The target is a RimI-like enzyme from Actinomycetes, a relative of the acetylase of ribosomal protein S18, and the sequence shown may be just one domain of it.

Target sequence: MYRIRPATPSDVTFLGNVSLAATRAQGRLPADFDEDAWLAGFTEWSLESIDDPSTDLNVIEVDGRRAGRLRITRTANSVELNGIQLHPGVQNRGIGTAIIGELQSEAAGHGVPLQLHVERDNPNARRLYDRLGFTKIGEDGAEDVLQWSPKG

Starting minibinder, 69 residues: MSEEEEKEFEKFKAVLVKAFAKMGISASGAEYTLRNAFILYKNKDFDELAKKLKKFIDAHKYSYILKNF

Predicted complex (target, then binder):
């Protein structure tokens, strides 16, 4: 059973650590990764996100324990999934699919697309988004921009 | 913000987005950060602007690999 709740400043260290754990488990951290610099920047960005009225920074809880990060930005024209990561111990349980499905329902309810960026070197995430009906609409640096549109 | 200030912000944003793209950094979901940076720019608080942009770069030069599962 999962639950999504707003992050508070006391969650930010957990959010950084779960992001690192998920990425490290996939072997995707670069050899030159500067963990201290990244955590310092991530902390400031996360604290700023808590104050941003258009951004929801959330903790994903599984079985009553913190297990993931979910960052969403909303405008009049779109819902954007900025980040979703789950601790490796709770992956492959359909939780990510269920959360994205909730966002798709929200976007459909507002008549707007759901957009996200996915790094080209993350084929597992790309396969999931393809299965869920996202299509590529562009590129942004090392990432593809994907979009899901509600049925018209 | 006034229409003139919004127009100025969009020019400021376009410059930064282009610079970040050369670094492999997406400005996706960063509108609030860029607006806060714009306030520092308008106030000519360049030391704080530089600090904010450095922390943004540090958070995001790897974040393209730290955002999807």
């Amino acid at each position: 059973m999962y639950r999504i709740r707003p992050a508070t400043p006391s969650d930010v260290t957990f959010l950084g650590n779960v992001s690192l754990a998920a990425t490290r488990a996939q072997g995707r951290l670069p050899a030159d990764f500067d963990e201290d610099a990244w955590l310092a920047g991530f902390t400031e960005w996360s604290l700023e996100s808590i104050d941003d009225p258009s951004t929801d920074l959330n903790v994903i809880e599984v079985d009553g324990r913190r297990a993931g990060r979910l960052r969403i930005t909303r405008t009049a024209n779109s819902v954007e999934l900025n980040g979703i990561q789950l601790h490796p111990g709770v992956q492959n349980r359909g939780i990510g699919t269920a959360i994205i499905g909730e966002l798709q329902s929200e976007a459909a309810g507002h008549g707007v697309p759901l957009q996200l960026h996915v790094e080209r070197d993350n084929p597992n995430a790309r396969r999931l988004y393809d299965r869920l009906g996202f299509t590529k609409i562009g590129e942004d640096g090392a990432e593809d921009v994907l979009q899901w549109s509600p049925k018209g | 913000m006034s229409e003139e200030e919004e127009k100025e912000f969009e020019k400021f944003k376009a410059v930064l987005v282009k610079a970040f793209a050369k670094m492999g950094i997406s400005a996706s979901g960063a509108e609030y950060t860029l607006r806060n940076a714009f306030i520092l720019y308008k106030n000519k608080d360049f030391d704080e602007l530089a600090k904010k942009l450095k922390k943004f770069i540090d958070a995001h030069k790897y974040s393209y690999i730290l955002k999807n599962f």

The site spans helices bearing the target's Trp38, Glu44, Glu48 and Leu128, strands bearing Glu80, Ile84 and Glu143, and a loop bearing Pro30 and Phe33. Every structure here comes from a model, and every effect on binding is computed rather than measured. Each mutant carries replacements in the binder and is compared with the baseline, the best design so far.

We begin with D58E + Y62E + Y64F + I65V. Asp58 rests on the target's Ala37, Tyr62 on its Pro30, Phe33 and Trp38, Tyr64 on its Ala142 and Glu143, and Ile65 on its Arg28 and Pro30. Is the prediction a gain, a loss or a wash?

Result: A large loss, with no reliable pose. Putting a charge on the nonpolar patch under Tyr62 is a plausible cause, though no replacement is isolated.

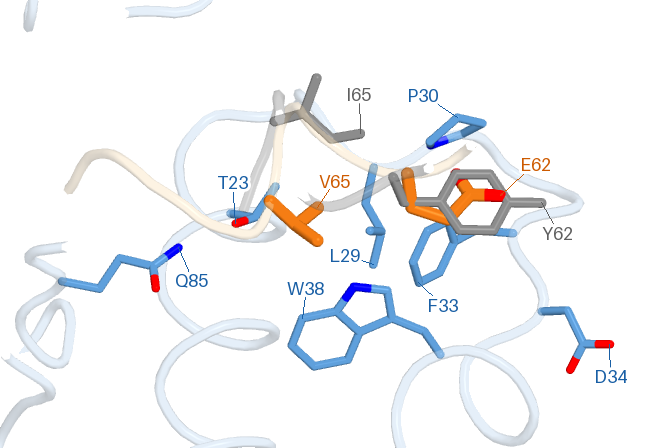
I65V and Y62E near the target's Pro30, Phe33 and Trp38, with old side chains gray, new ones orange and target residues blue. Only one of the repeated predictions is pictured each time, with dashes for its possible hydrogen bonds; the text counts only contacts that most of the models share.

In S28L + Y62L, the binder gives up Ser28's hydrogen bond to the target's Glu80, along with the ring of Tyr62. Does predicted binding go up, go down or stay flat?

Result: Down, sharply, and the binder cannot be placed with confidence. Leucine is nonpolar, so that property alone may not be enough at position 62.

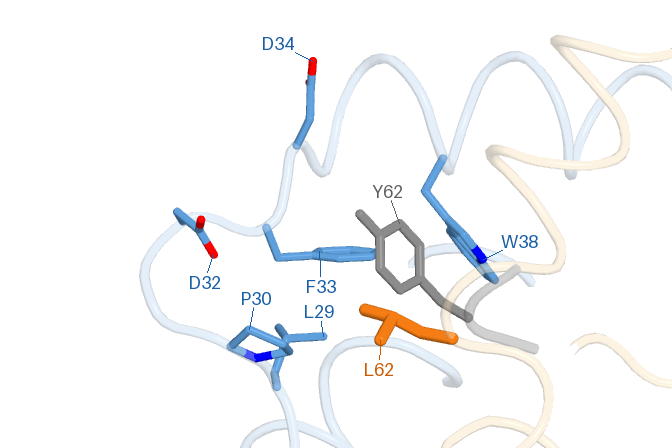
Y62L beside the target's Pro30, Phe33 and Trp38.

Now take Y32E + K55L + L66M + F69Y. Tyr32 lies on the target's Glu48, Asp51, Asp52 and Pro53, and Lys55 forms a salt bridge with its Glu44. Leu66 touches the target's Leu20, Thr23, Phe33 and Trp38, while Phe69 sits among its Ile84, Ile100, Leu128 and Tyr129. Is this set predicted to favour or disfavour binding?

Result: It does neither. Glu32 meets a like charge in the target's Asp52, Leu55 lies on its Ala40, Gly41 and Glu44, Met66 reaches its Phe42 and Trp45, and Tyr69 hydrogen-bonds to its Thr97 backbone. Gains and costs may cancel.

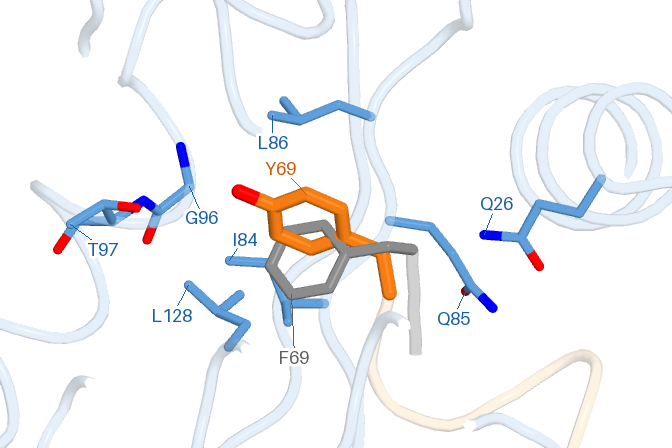
F69Y among the target's Ile84, Gly96, Thr97 and Leu128.

S26E + T33D + K52R + K67E changes residues that all face target acids. Ser26 hydrogen-bonds to the target's Asp140 and Thr33 to its Glu48; Lys52 pairs with its Glu44 and Glu48, and Lys67 with its Glu143. Should we expect gain, loss or wash?

Result: A heavy predicted loss, without a dependable pose. The new carboxylates probably repel the acids opposite them.

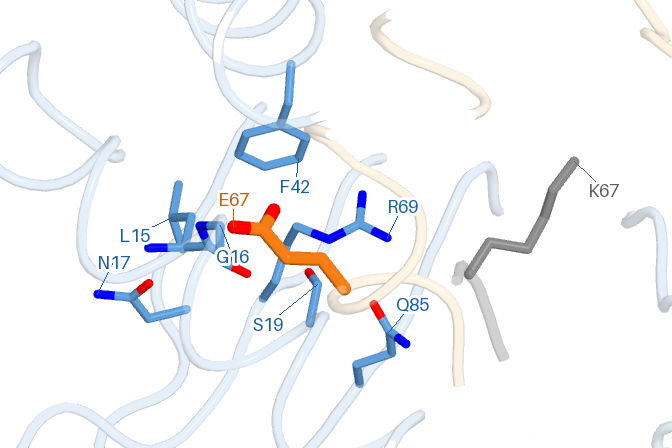
K67E laid onto the baseline pose, near the target's Phe42, Arg69 and Gln85.

Y32E + F69Q replaces the tyrosine on the target's acidic patch and the phenylalanine beside its Ile84 and Leu128. Up, down or flat for modelled binding?

Result: Down, and the pose is uncertain. Y32E also appeared in a mutant that held level, so suspicion falls on polar glutamine in a nonpolar pocket, although other replacements may have masked a cost there.

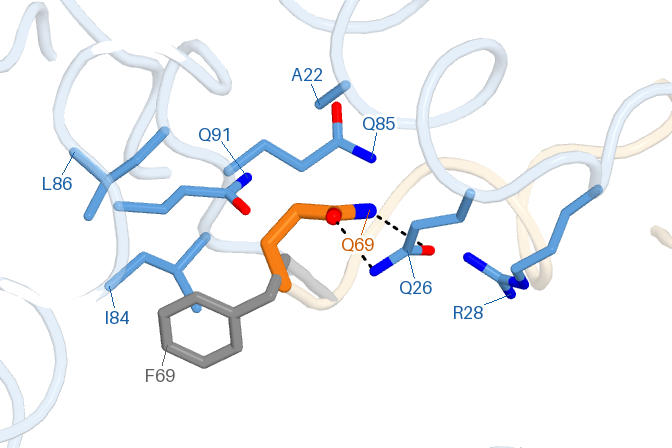
F69Q near the target's Gln26, Ile84 and Gln91.

With S26D + Y62L, we alter the serine bonded to the target's Asp140 and the ring on its Pro30, Phe33 and Trp38. Would the prediction favour this pair?

Result: It disfavours the pair, and no convincing pose emerges. Charge repulsion and poorer packing could each contribute.

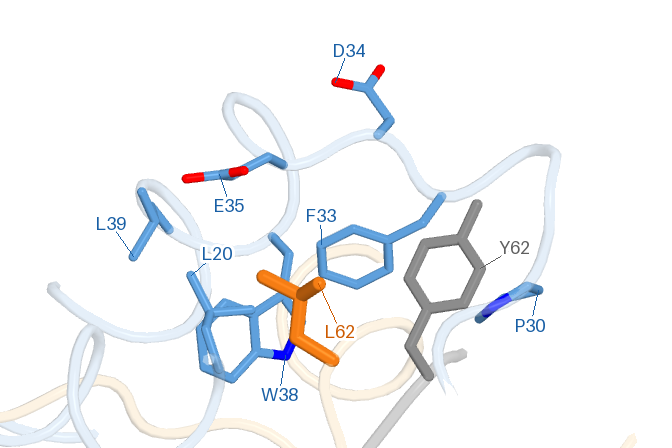
Y62L laid onto the baseline pose, by the target's Pro30, Phe33 and Trp38.

K52S + D58A shortens Lys52, which bridges the target's Glu44 and Glu48, and Asp58, which touches its Ala37. Gain, loss or wash?

Result: A large predicted loss, with the binder's position unresolved. Serine cannot supply those salt bridges, which seems the likelier explanation.

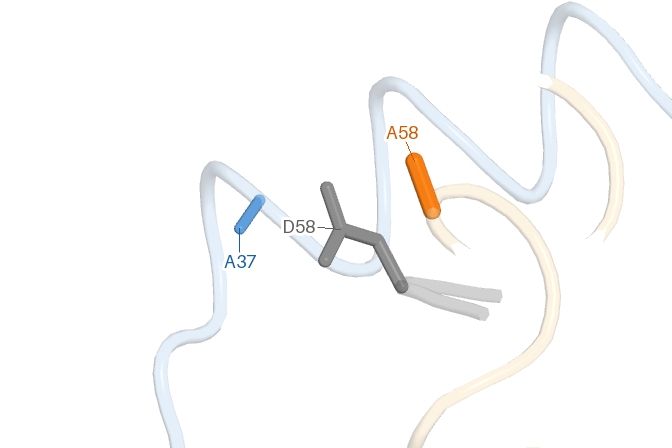
D58A opposite the target's Ala37.

Consider I65V alone. Ile65 lies against the target's Arg28 and Pro30, and its backbone bonds to the target's Thr23 and Arg28. Which way does predicted binding move, if at all?

Result: It stays about flat. Valine keeps the backbone bonds and trades the target's Pro30 for its Thr23. This replacement alone is therefore unlikely to explain the first mutant's loss.

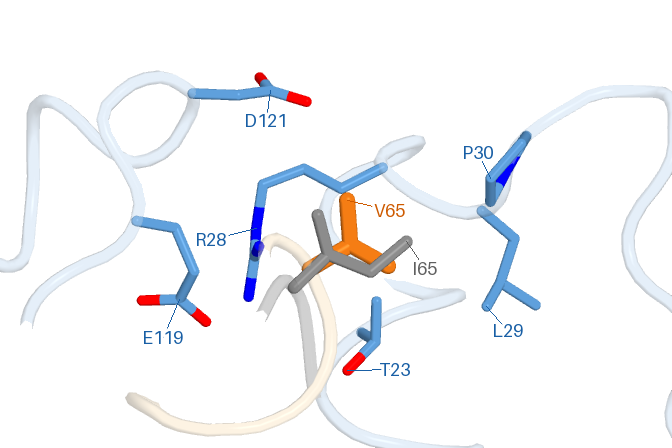
I65V beside the target's Thr23, Arg28 and Pro30.

In S28F + F69L, Ser28 starts out bonded to the target's Glu80, and Phe69 fills the pocket lined by its Ile84, Ile100, Leu128 and Tyr129. Does the pair favour or disfavour modelled binding?

Result: It favours binding strongly, and this mutant becomes the baseline. Phe28 spreads over the target's Glu80, Leu116 and His117, while Leu69 keeps contact with its Ile84 and Leu128. The binder's Ser63 also gains a hydrogen bond to the target's Glu143. The added buried surface at position 28 is a plausible reason, but the credit belongs to the pair.

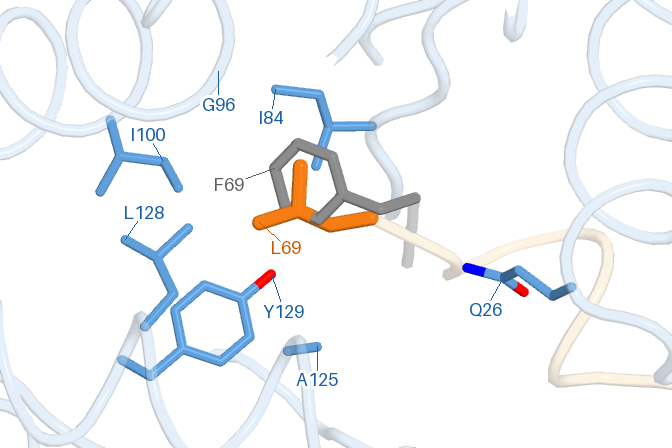
F69L among the target's Ile84, Ile100, Leu128 and Tyr129.

Y32R puts a positive charge where tyrosine lies across the target's Glu48, Asp51 and Asp52. Is that a predicted gain, loss or wash?

Result: A loss. Arginine does form a salt bridge with the target's Asp52, but no longer packs against its Glu48 or Asp51. Covering this patch seems to matter more than matching its charge.

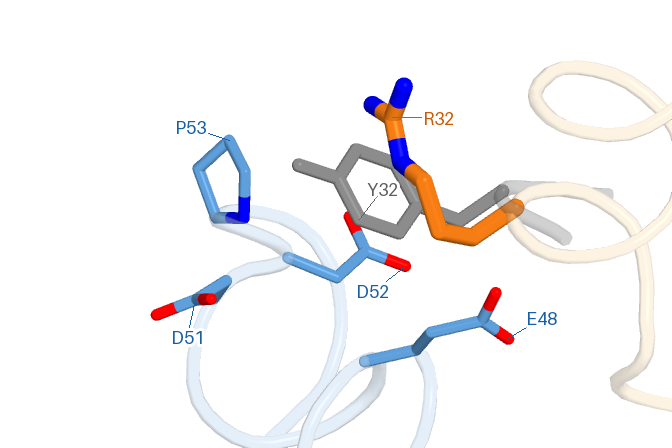
Y32R facing the target's Glu48, Asp51, Asp52 and Pro53.

Y62M changes only the ring that, in this baseline, rests on the target's Pro30 and Phe33. Is computed binding up, down or flat?

Result: Far down. Methionine touches the same residues, so the contacts explain little. A rigid, flat ring may fit here in a way that flexible chains do not, which would agree with the leucine and glutamate mutants.

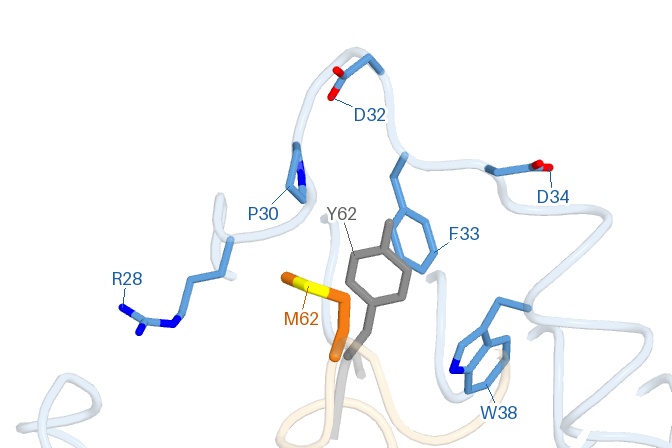
Y62M against the target's Pro30 and Phe33.

K52M exchanges the lysine paired with the target's Glu44 and Glu48 for an uncharged chain of similar length. Is binding predicted to benefit or suffer?

Result: It suffers badly, and no trustworthy pose remains. The salt bridges appear essential. The earlier arginine mutant kept this charge, but added acids elsewhere that could account for its loss.

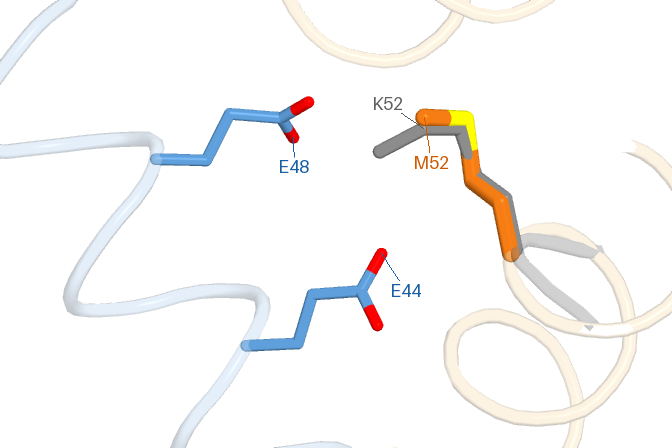
K52M laid onto the baseline pose, opposite the target's Glu44 and Glu48.

A59S adds a hydroxyl to an alanine that sits on the target's Gly41 and bonds through its backbone to the target's Trp38. Gain, loss or wash?

Result: A large predicted loss. Both contacts survive, so they do not explain it. Perhaps burying a polar group in this close fit is costly.

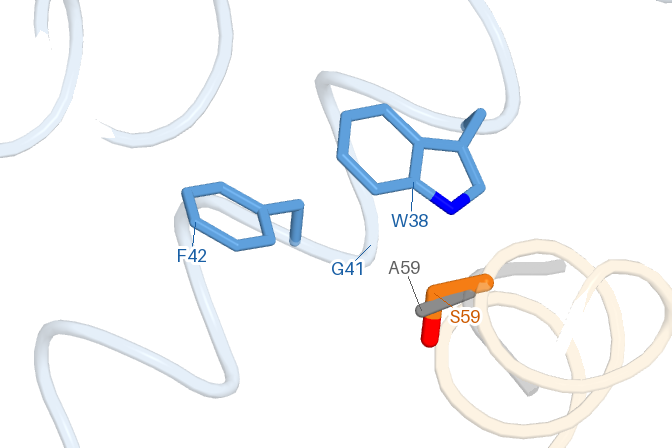
A59S beside the target's Trp38, Gly41 and Phe42.

Next comes F28D + A59F + K67M + L69F. Phe28 covers the target's Glu80, Leu116 and His117, and Ala59 meets its Gly41. Lys67 pairs with the target's Glu143, and Leu69 touches its Ile84 and Leu128. Do we expect binding to rise, fall or hold?

Result: The prediction falls steeply. Asp28 sits near a like charge, the target's Asp140, and Met67 forfeits the salt bridge. Phe59 and Phe69 touch more of the target, apparently without making up the difference.

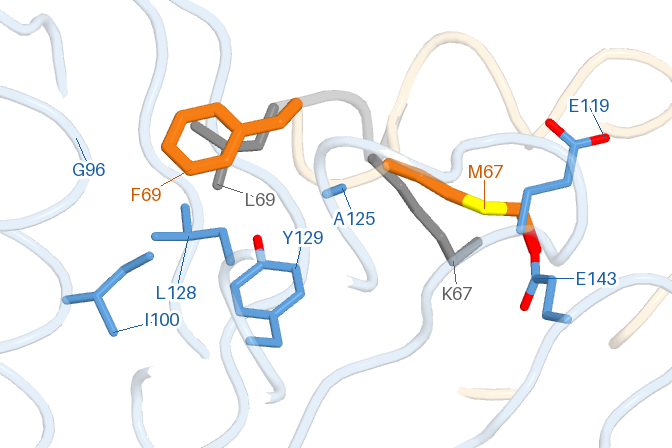
L69F and K67M with the target's Ile100, Leu128, Tyr129 and Glu143.

K55L, now on its own, replaces a lysine that lies along the target's Gly41 and Glu44 and forms a salt bridge with the latter. Favourable or unfavourable for predicted binding?

Result: Favourable, and it joins the baseline. Leucine lies against the target's Ala40, Gly41 and Glu44. Those small helix residues probably leave a surface that suits a nonpolar side chain, while the binder's Lys52 remains to pair with the acid.

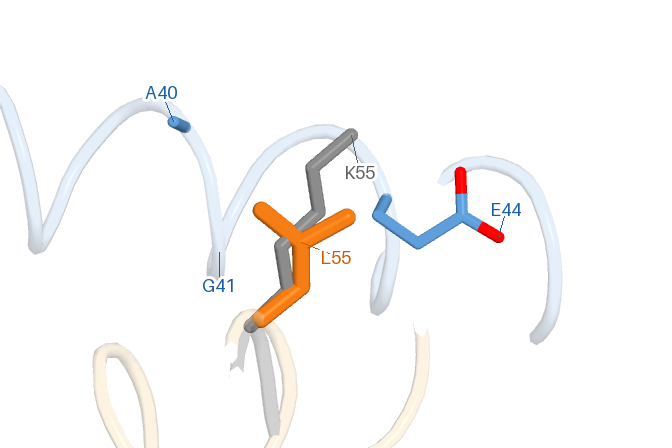
K55L against the target's Ala40, Gly41 and Glu44.

In L16F + F28A + A59F + Y64H, Leu16 has no lasting target contact to begin with. Phe28 and Ala59 sit as before, and Tyr64 touches the target's Thr23, Arg28 and Glu119. Is the forecast gain, loss or wash?

Result: A large loss. Phe16 and Ala28 make no stable contact, His64 shifts to the target's Glu143, and Phe59 presses on its Trp38, Phe42 and Trp45. Lost packing at position 28 and crowding at 59 are both plausible causes.

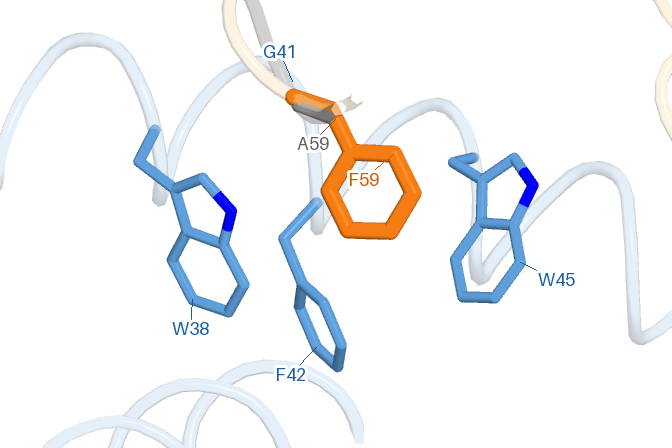
A59F among the target's Trp38, Gly41, Phe42 and Trp45.

F28S + G29R + Y32F + L66S alters the rings on the target's Leu116 and acidic patch, the glycine whose backbone bonds to its Arg71, and the leucine now touching its Phe42. Up, down or flat?

Result: Predicted binding is down. Arg29 gains a salt bridge to the target's Glu80 and Phe32 preserves the packing, but Ser28 loses touch and Ser66 trades the target's Phe42 for its Trp45. The new bridge seemingly cannot repay the lost nonpolar bulk.

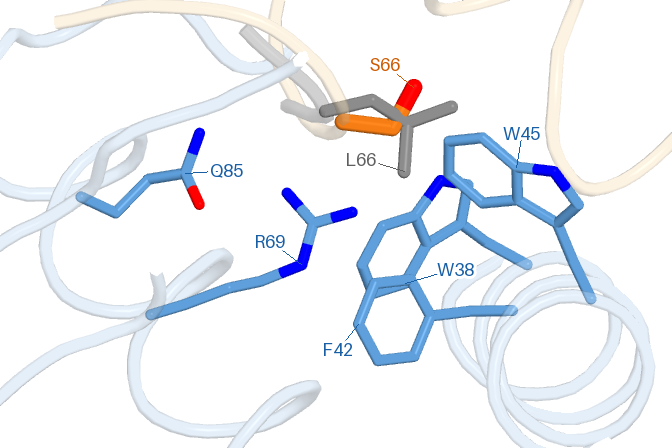
L66S near the target's Phe42, Trp45, Arg69 and Gln85.

Now weigh D45K + D58N + I65L + K67R. The binder's Asp45 makes no steady contact, and Asp58 touches the target's Ala37. Ile65 now nestles among the target's Leu20, Thr23, Leu29, Phe33 and Trp38, and Lys67 pairs with its Glu143. Does the model favour or disfavour this set?

Result: It favours the set, and all four replacements enter the baseline. Lys45 stays clear of the target, while Asn58, Leu65 and Arg67 largely keep the old contacts. The binder's Phe28 extends to the target's Leu81 and Asn82. Less negative charge may suit this acidic site, but no single replacement can be credited.

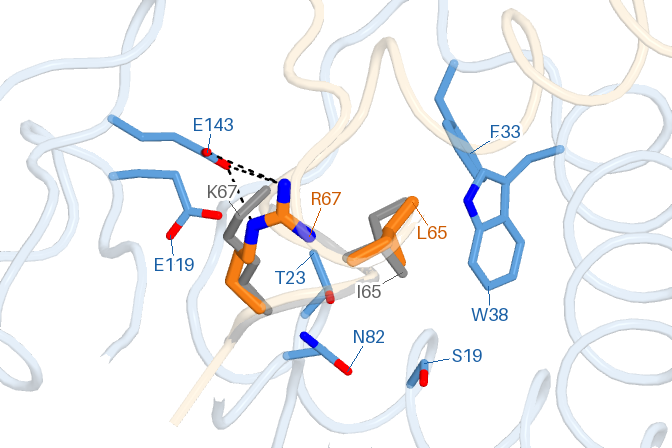
I65L and K67R with the target's Thr23, Phe33, Trp38 and Glu143.

A21G + Y32I changes an alanine with no regular target contact and the tyrosine spanning the target's Glu48, Asp51, Asp52 and Pro53. Predicted gain, loss or wash?

Result: A wash, so the baseline stands. Gly21 stays away from the target, and Ile32 still covers its Glu48 and Asp52. That seems to be enough, suggesting that a ring is optional here.

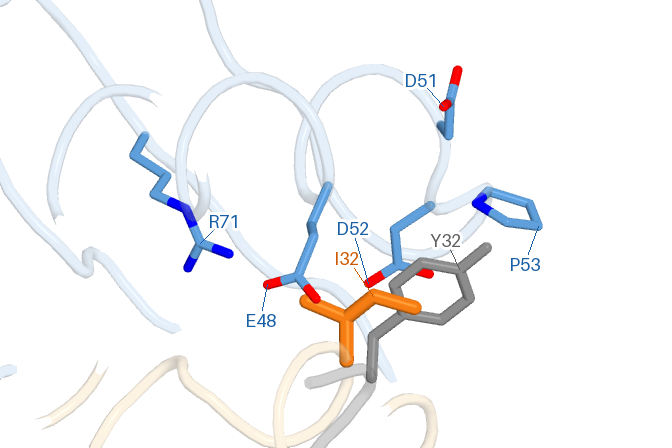
Y32I facing the target's Glu48, Asp52 and Pro53.

The best design overall thus carries S28F + D45K + K55L + D58N + I65L + K67R + F69L. It has a confidently modelled interface and is predicted to bind far better than the start.

Final sequence: MSEEEEKEFEKFKAVLVKAFAKMGISAFGAEYTLRNAFILYKNKKFDELAKKLKLFINAHKYSYLLRNL

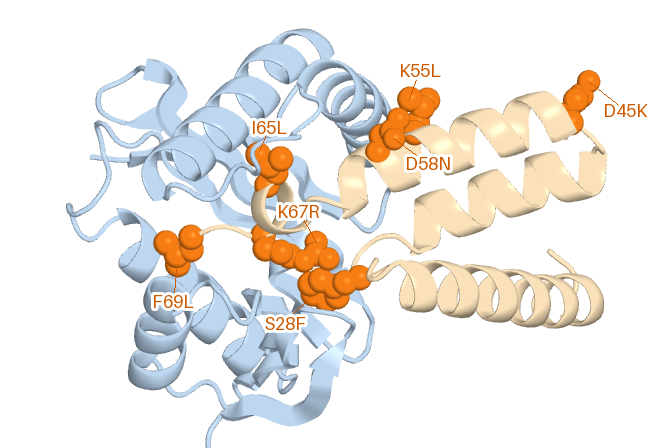
The final complex, with the target pale blue, the binder pale orange and side chains that differ from the start as orange spheres.

What, then, does this target want? The predictions favour a binder with lysine at 52 between the target's Glu44 and Glu48, tyrosine at 62 on its Pro30 and Phe33, and alanine at 59 against its Gly41. They prefer leucine to lysine at 55. With less certainty, since these changed in groups, they favour phenylalanine at 28 over the target's Leu116 and His117, a positive side chain at 67 facing its Glu143, and leucine at 69 beside its Ile84 and Leu128. Positions 65 and 66 suit nonpolar side chains, and position 32 accepts tyrosine or isoleucine.

The predictions argue against adding acids opposite the target's acids, neutralising position 52, removing the ring at 28 or 62, and putting polar or bulky groups at 59. Nor do they reward every salt bridge: at both 32 and 55, the side chain that covers more of the target is predicted to do better than the one that pairs with its charge.